# Reshaping a nanobody against a nitronate monooxygenase domain

The surface this nanobody covers is a patchwork of helices and loops, with an exposed bit of strand, where oily side chains lie among charged ones. It belongs to a eukaryotic protein containing a nitronate monooxygenase domain. The structures and binding effects described here may be plausible, but all are computed and none is measured.

The target: MISMDGFDCGCHPDEEDIGNWVLLAQAAQELQIPFVASGGSATGSQLAAALAMGAEGLNMGTRLMATKEAPIHQGIKEALVKAKGTDTTHVMRTLGNTERVYKNKVVIECRDIEAKQPGEFEAIRRLVSGENYRKSFQETGDAETSVWSCGQSIGLIKDIPSCKDLLESMVAEAEDIIRNRLMSKL

The starting nanobody: QVQLQESGGGLVQPGGSLRLSCAASGLIGSRYISSWYRQAPGKERELVATTNSRDGKKQYADSVKGRFTISRDNAKNTVSLQMNSLKPEDTAVYYCNLWYRGEGGNNDYWGQGTQVTVSS

The predicted pose of the binder on its target:
Amino acid sequence: MISMDGFDCGCHPDEEDIGNWVLLAQAAQELQIPFVASGGSATGSQLAAALAMGAEGLNMGTRLMATKEAPIHQGIKEALVKAKGTDTTHVMRTLGNTERVYKNKVVIECRDIEAKQPGEFEAIRRLVSGENYRKSFQETGDAETSVWSCGQSIGLIKDIPSCKDLLESMVAEAEDIIRNRLMSKL
Amino acid sequence: QVQLQESGGGLVQPGGSLRLSCAASGLIGSRYISSWYRQAPGKERELVATTNSRDGKKQYADSVKGRFTISRDNAKNTVSLQMNSLKPEDTAVYYCNLWYRGEGGNNDYWGQGTQVTVSS
């Protein structure tokens, strides 16, 4: 089973800037093996849509960070709830290692350095350090002091439920859409 | 976790060549920045060369440009440094470094180093 990661995906999106909508349609046309939709998803309506496009399900990262069980500082979870989908950008594109991240002070600095010194990892290495991430996520809860992965689905996150409540509500929403909304269009 | 093992160091005459290799095991994820660093006695560790696992863009320290070539074999999870036209000032312990950003943050791994000695 293959995971398909489009332009709006957190972590390491495809370098060719293809959005998930188009990428999933291409996968359905070209792949002869099962695949899941990865990145950009947070809702049961997106689950129903991915299934209709031929995916077997969703792989979620950013949405699950904003759950009661996620082992990260409450301050980060609260930043996720407050953020808009336009609060993400890319870093390390000049290194061929593009990552979509939460747009913050450290990220803006990274992008400025990359614009002036493209492809020079040593110039940004300290800003993307694991120590900054650990302090931000485990000690301070300060979303502005580290570089961290975040998908555009951040703009769809409005609460911090339990994992159980989240997953059950997403499945229930998808089933309702399939049984009621989609069937009514036949 | 990730383990890095360097090999290929040794003693060589000025003008000679060596090929360093770094084998990685235990890798998680698909995107890596691979680098070679070196540290001569009494000096700070310095970057020699960098590449990545996707498009293979390469960067070199000015002191080694045209003489050293970094390459990566993604199928074998191996990064190599071809060192040609070696000079006494290239004498150092060479370290393999692998950096990647995973789901839980940044991961920074170092090998134990391999000695390169260029005798005049």

Numbering is sequential along each chain and follows no antibody scheme. Each variant is built on, and compared with, the working design, meaning the best one so far.

## 1. What does N106H do in CDR3?

The binder's N106 has no lasting contact with the target. With histidine there, predicted affinity rises. H106 hydrogen-bonds to the target's E99 and V128 backbone and rests against V147, probably because its ring offers both polar atoms and a flat face. The substitution stays.

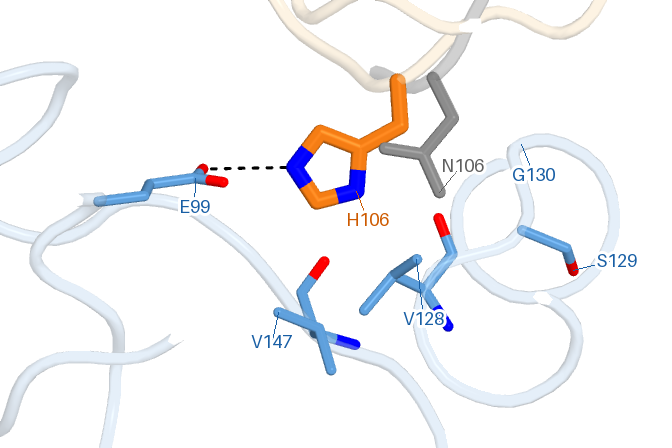
N106H near the target's E99, V128 and V147, with the old side chain gray, the new one orange and target residues blue. Throughout, dashed lines are the polar contacts of just the one model drawn; some don't hold up in repeat predictions, and the text doesn't count them.

## 2. How does I33S fare in CDR1?

I33 leans against the target's F121. Serine is expected to reduce affinity sharply, and the complex can no longer be modelled reliably. A small polar side chain probably cannot replace isoleucine's nonpolar contact with the ring. I33 remains.

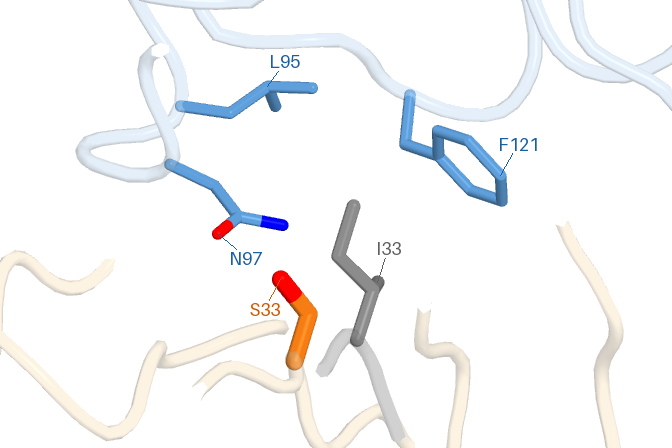
I33S with the target's L95, N97 and F121.

## 3. What comes of G104F?

G104, in CDR3, only grazes the target's Y133. Phenylalanine is expected to help. It settles against the target's G61 and M65 and forms a backbone-to-backbone hydrogen bond with S149, apparently filling space that glycine leaves empty. F104 joins the working design.

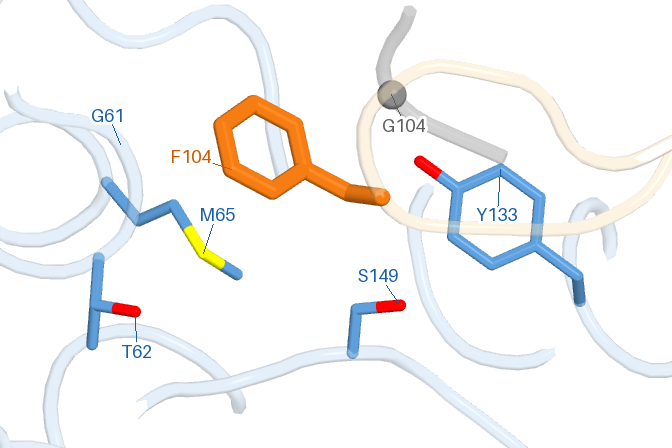
G104F with the target's G61, M65, Y133 and S149.

## 4. What about N97P, F104L and G105N together?

In CDR3, N97 hydrogen-bonds to the target's R125, F104 meets G61, M65 and S149, and G105 brushes Y133. Predicted affinity falls steeply, and the variant is dropped. The binder sits differently, with P97 losing R125 and L104 keeping M65 but losing G61 and S149. Either loss could contribute.

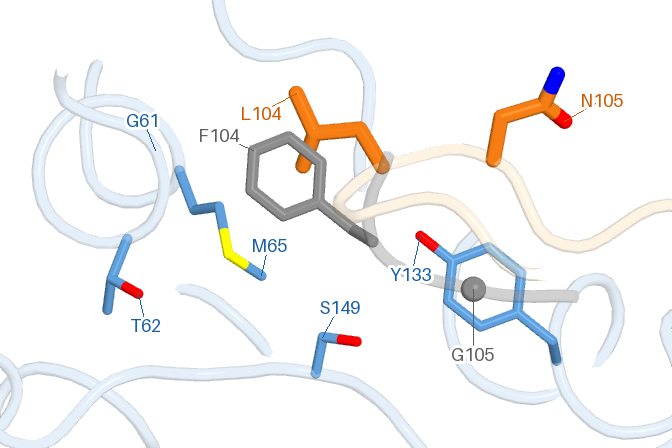
F104L and G105N with the target's G61, M65, Y133 and S149.

## 5. How do R31Q, R101H and D108A affect the interface?

R31 in CDR1 and R101 in CDR3 form salt bridges with the target's E15 and E99, respectively, while D108 in CDR3 hydrogen-bonds to its G130 backbone. The trio is expected to hurt badly and is discarded. No dependable binding arrangement emerges. Stripping these charges is a plausible cause, though no single substitution can be blamed.

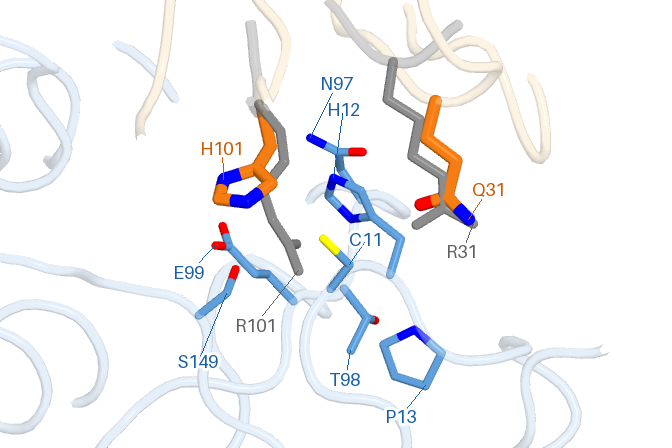
R101H and R31Q with the target's H12, T98, E99 and S149.

## 6. What happens with R101Y, G105Y and H106W?

R101 bonds to the target's G10, E99 and S149, G105 skims Y133, and H106 touches E99, V128 and V147. Predicted affinity falls a long way, so the working design stands. All the new rings find contacts, but the E99 salt bridge goes, and the binder's F104 loses M65 and S149. The added bulk may disturb CDR3.

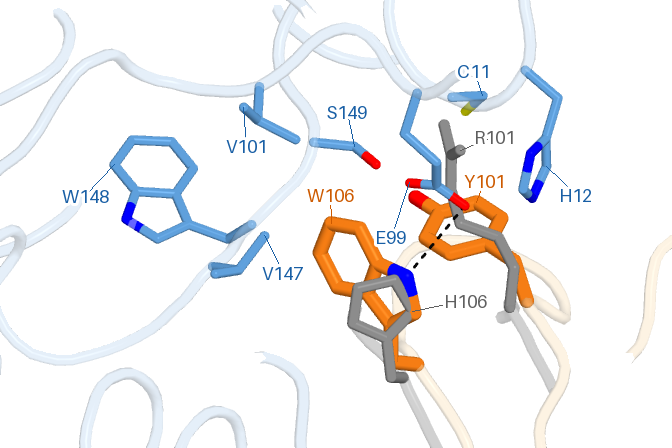
H106W and R101Y with the target's C11, H12, E99 and V147.

## 7. Where do R54G and G102E lead?

R54, in CDR2, lies against the target's G96 and hydrogen-bonds to its backbone, while G102, in CDR3, has no regular partner. The pair is expected to enhance affinity and is carried forward. Neither new residue makes much contact, but the binder's D55 now meets the target's L95, and F104 reaches F137, although H106 loses its hydrogen bonds. The benefit may be indirect, and neither substitution can claim it alone.

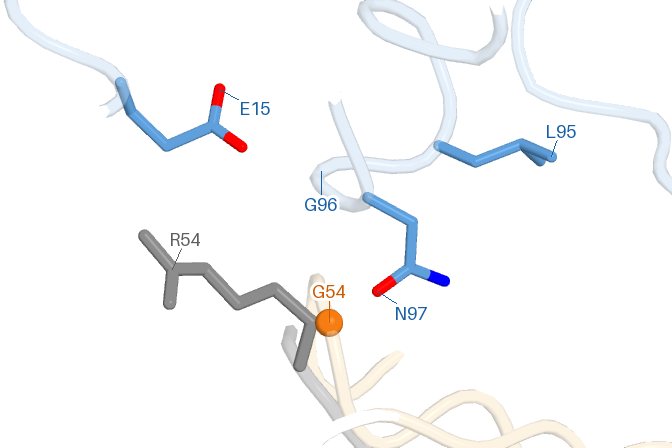
R54G with the target's E15, L95 and G96.

## 8. What follows from S35T, N97A and D108S?

All three original residues face the target's R125: S35 in CDR1 grazes it, N97 hydrogen-bonds to it and D108 forms a salt bridge. D108 also bonds to the G130 backbone. A large fall in predicted affinity rules this variant out. The bonds vanish and the binder repositions, losing I33's contact with the target's F121. This suggests that R125 needs polar partners.

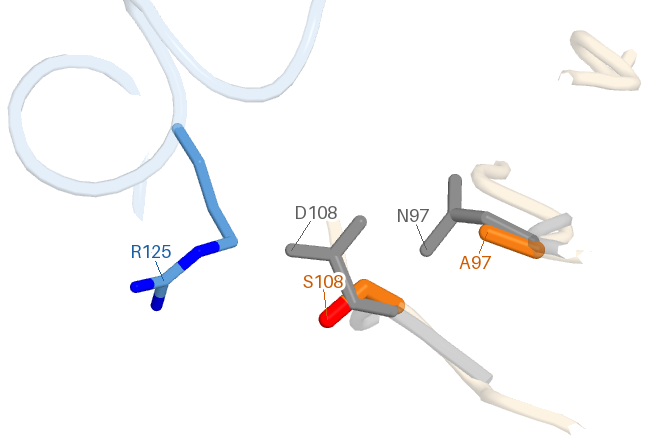
D108S and N97A beside the target's R125, with the old binder laid onto the new pose.

## 9. How does G105P play out?

G105 now makes a backbone hydrogen bond to the target's Y133. Proline is expected to hurt and is not kept. The bond disappears, P105 only brushes the target's R134, and the binder's R101 changes partners. Proline's rigid ring may restrict a loop shape that glycine allows.

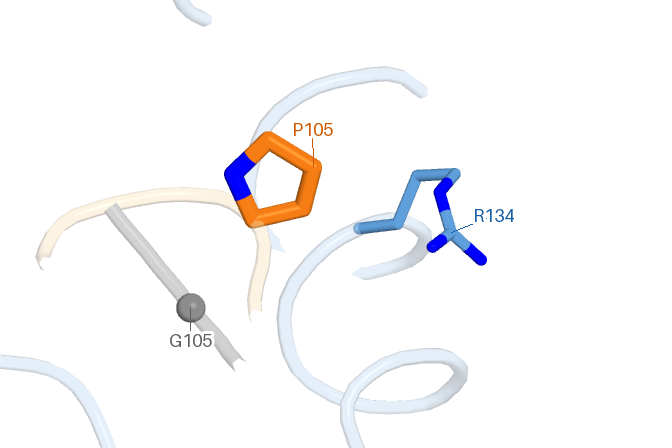
G105P near the target's R134, with the old binder laid onto the new pose.

## 10. Does Y32S matter?

Y32, in CDR1, has no persistent contact with the target. Predicted affinity is about the same with serine. S32 finds no partner either, which probably explains the indifference. The working design keeps Y32.

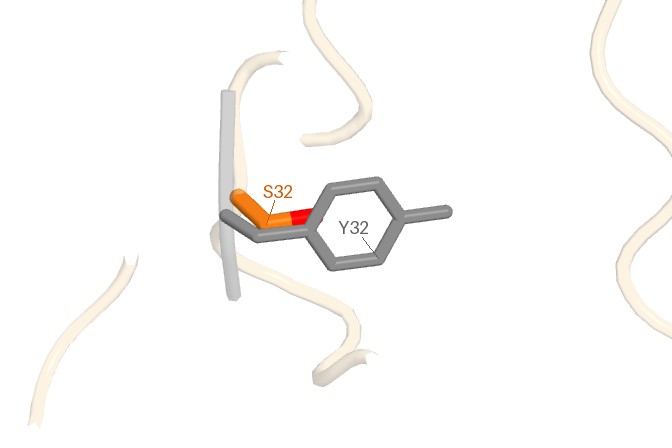
Y32S, with no target residue close enough to be drawn.

## 11. What is the effect of N52V?

N52, in CDR2, hydrogen-bonds to the backbone of the target's L95. Valine leaves predicted affinity essentially unchanged. It only skims the target's L95 and F121, but new contacts nearby, including a hydrogen bond from the binder's T50 to the target's E122, may offset the lost bond. N52 stays.

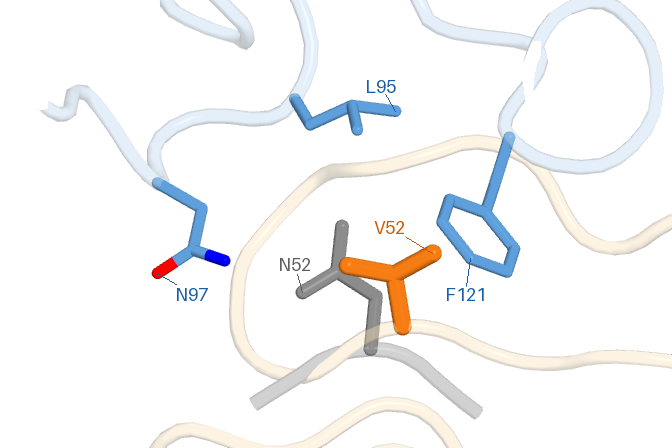
N52V with the target's L95, N97 and F121.

## 12. What does Q59K change?

Q59, in CDR2, hydrogen-bonds to the target's G119 backbone. Lysine is expected neither to help nor to hurt, so Q59 remains. K59 keeps the bond and adds a salt bridge to the target's E120. Such a pairing may barely repay the cost of drawing both charges away from water.

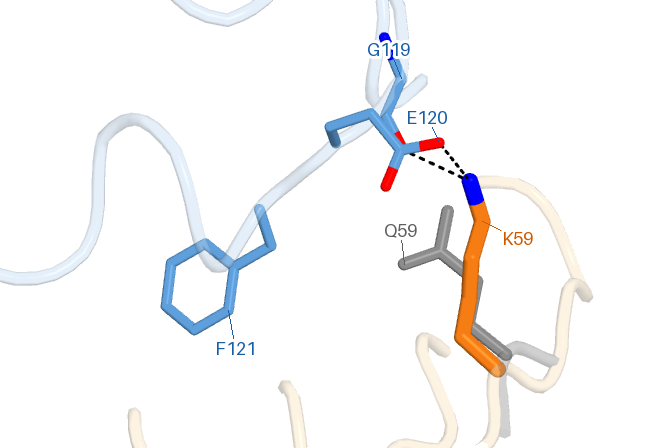
Q59K with the target's G119, E120 and F121.

## 13. How does W99F compare?

W99, in CDR3, nestles among the target's M92, F121 and V128 and hydrogen-bonds to the V128 backbone. Predicted affinity falls with phenylalanine. F99 still touches F121 and V128 but loses M92 and the bond, probably because it is smaller and lacks tryptophan's ring NH. W99 is retained.

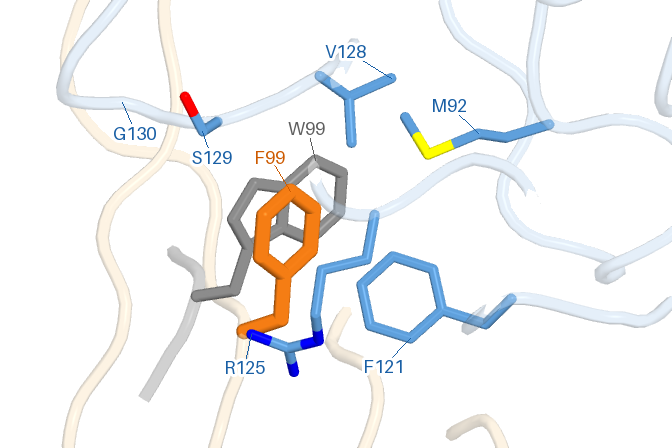
W99F with the target's M92, F121 and V128.

## 14. What do G54E, N97E and D108K do?

G54 lightly touches the target's L95 and G96, N97 and D108 both hold its R125, and D108 also bonds to G130. The combination is expected to reduce affinity greatly and is set aside. E54 finds no partner, and although E97 forms a salt bridge with R125, K108 brings a positive charge close to that arginine. Repulsion is a likely contributor.

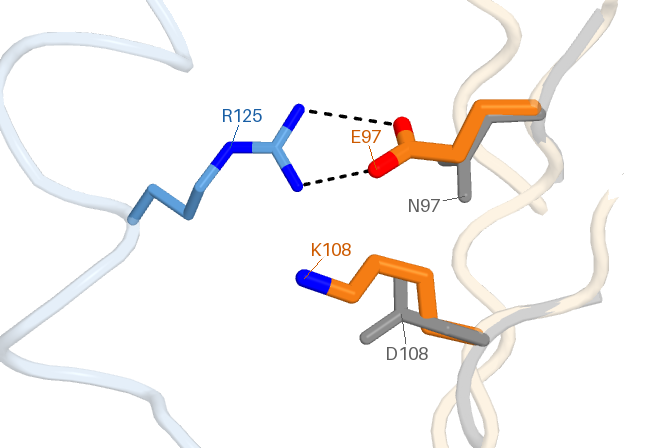
D108K and N97E beside the target's R125, with the old binder laid onto the new pose.

## 15. How do D55M and R101G fare?

D55, in CDR2, rests against the target's L95, while R101 touches C11 and H12, pairs with E99 and hydrogen-bonds to S149. These substitutions are expected to hurt, and neither is kept. M55 only grazes the target's G96, and G101 makes just a backbone hydrogen bond to H12. The binder's F104 also loses Y133, F137 and S149, so arginine may help brace CDR3.

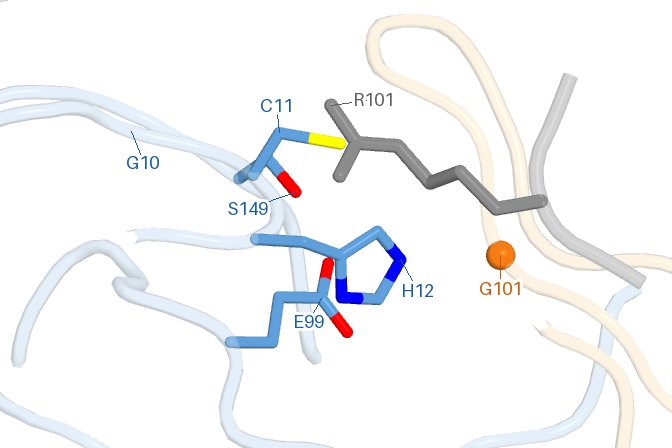
R101G with the target's C11, H12, E99 and S149.

## 16. What comes of I33L, G56R and Y100I?

I33 contacts the target's F121, while G56 in CDR2 and Y100 in CDR3 have no stable partners. Predicted affinity rises, and all three substitutions enter the working design. L33 touches the target's L95 and N97 as well as F121, and the binder's K57 meets L95 and G96, though R31 loses its E15 salt bridge. R56 and I100 stay out of contact. Leucine may fit better, but its share is not isolated.

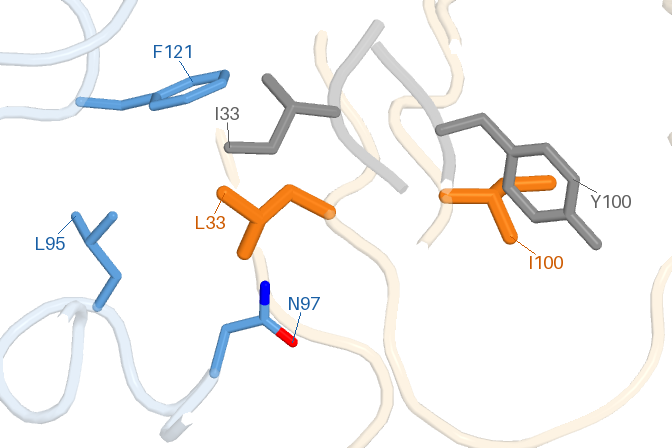
I33L and Y100I with the target's L95, N97 and F121.

## 17. What about L33I, F104G and G105R?

L33 meets the target's L95, N97 and F121. F104 now contacts G61, M65, Y133, F137 and S149, and G105 brushes Y133. The variant is expected to reduce affinity and is not adopted. I33 keeps leucine's partners, R105 has none, and G104 only grazes Y133. Losing the ring is the likeliest cause, given that G104F alone is predicted to help.

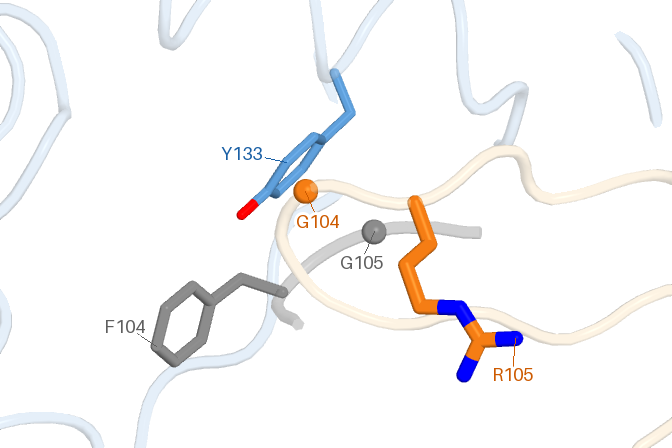
F104G and G105R near the target's Y133, with the old binder laid onto the new pose.

## 18. What happens with S30T, F104V and D108N?

S30, in CDR1, makes no sustained contact, F104 spans the target's patch from G61 to F137, and D108 forms its salt bridge with R125. Predicted affinity falls sharply, leaving the working design as it is. T30 remains unengaged, and V104 keeps most of the patch but loses G61 and a backbone bond to Y133. N108 offers R125 only a neutral hydrogen bond, and the binder's N97 lets go of it. Both the smaller side chain and the lost charge may matter.

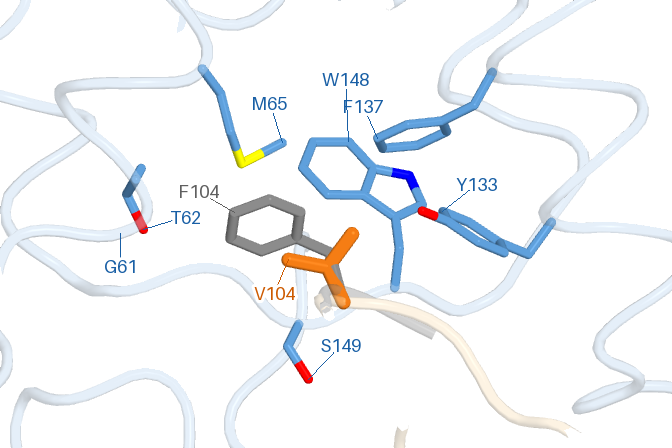
F104V with the target's G61, M65, Y133, F137 and S149.

## What this target wants

The best design is the one from variant 16, carrying I33L, R54G, G56R, Y100I, G102E, G104F and N106H. Its interface is modelled with confidence, and its predicted affinity is far above the starting nanobody's.

Its sequence: QVQLQESGGGLVQPGGSLRLSCAASGLIGSRYLSSWYRQAPGKERELVATTNSGDRKKQYADSVKGRFTISRDNAKNTVSLQMNSLKPEDTAVYYCNLWIREEFGHNDYWGQGTQVTVSS

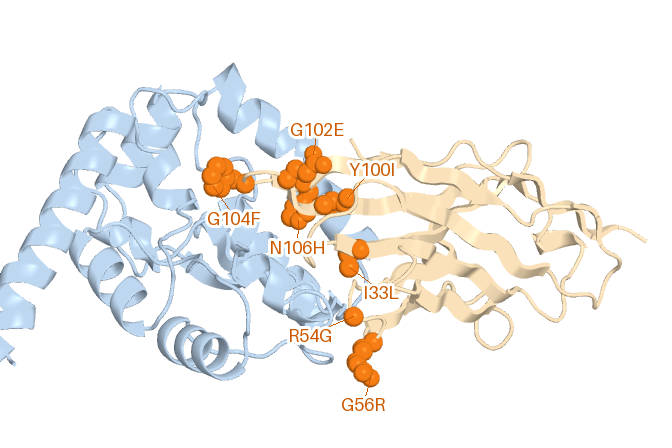
The final complex, with the target pale blue, the binder pale orange and side chains that differ from the start as orange spheres.

The predictions favor substantial nonpolar side chains at three binder positions: leucine or isoleucine at 33 against the target's F121, tryptophan at 99 among M92, F121 and V128, and phenylalanine at 104 beside G61, M65, Y133 and F137. Histidine at 106 is favored over asparagine, although its early contacts do not last.

They also favor matching the target's charges. The binder's R101 pairs with the target's E99, D108 and N97 hold R125, and the framework's Y37 hydrogen-bonds to E122 and R125. The evidence for 97, 101 and 108 comes only from combined substitutions, and Y37 is never varied. Positions 32, 52 and 59 tolerate the changes tried, with no predicted gain even from an extra salt bridge.

The predictions argue against shrinking 33, 99 or 104, putting proline at 105, removing the charge at 101 or 108, and placing a positive charge beside the target's R125.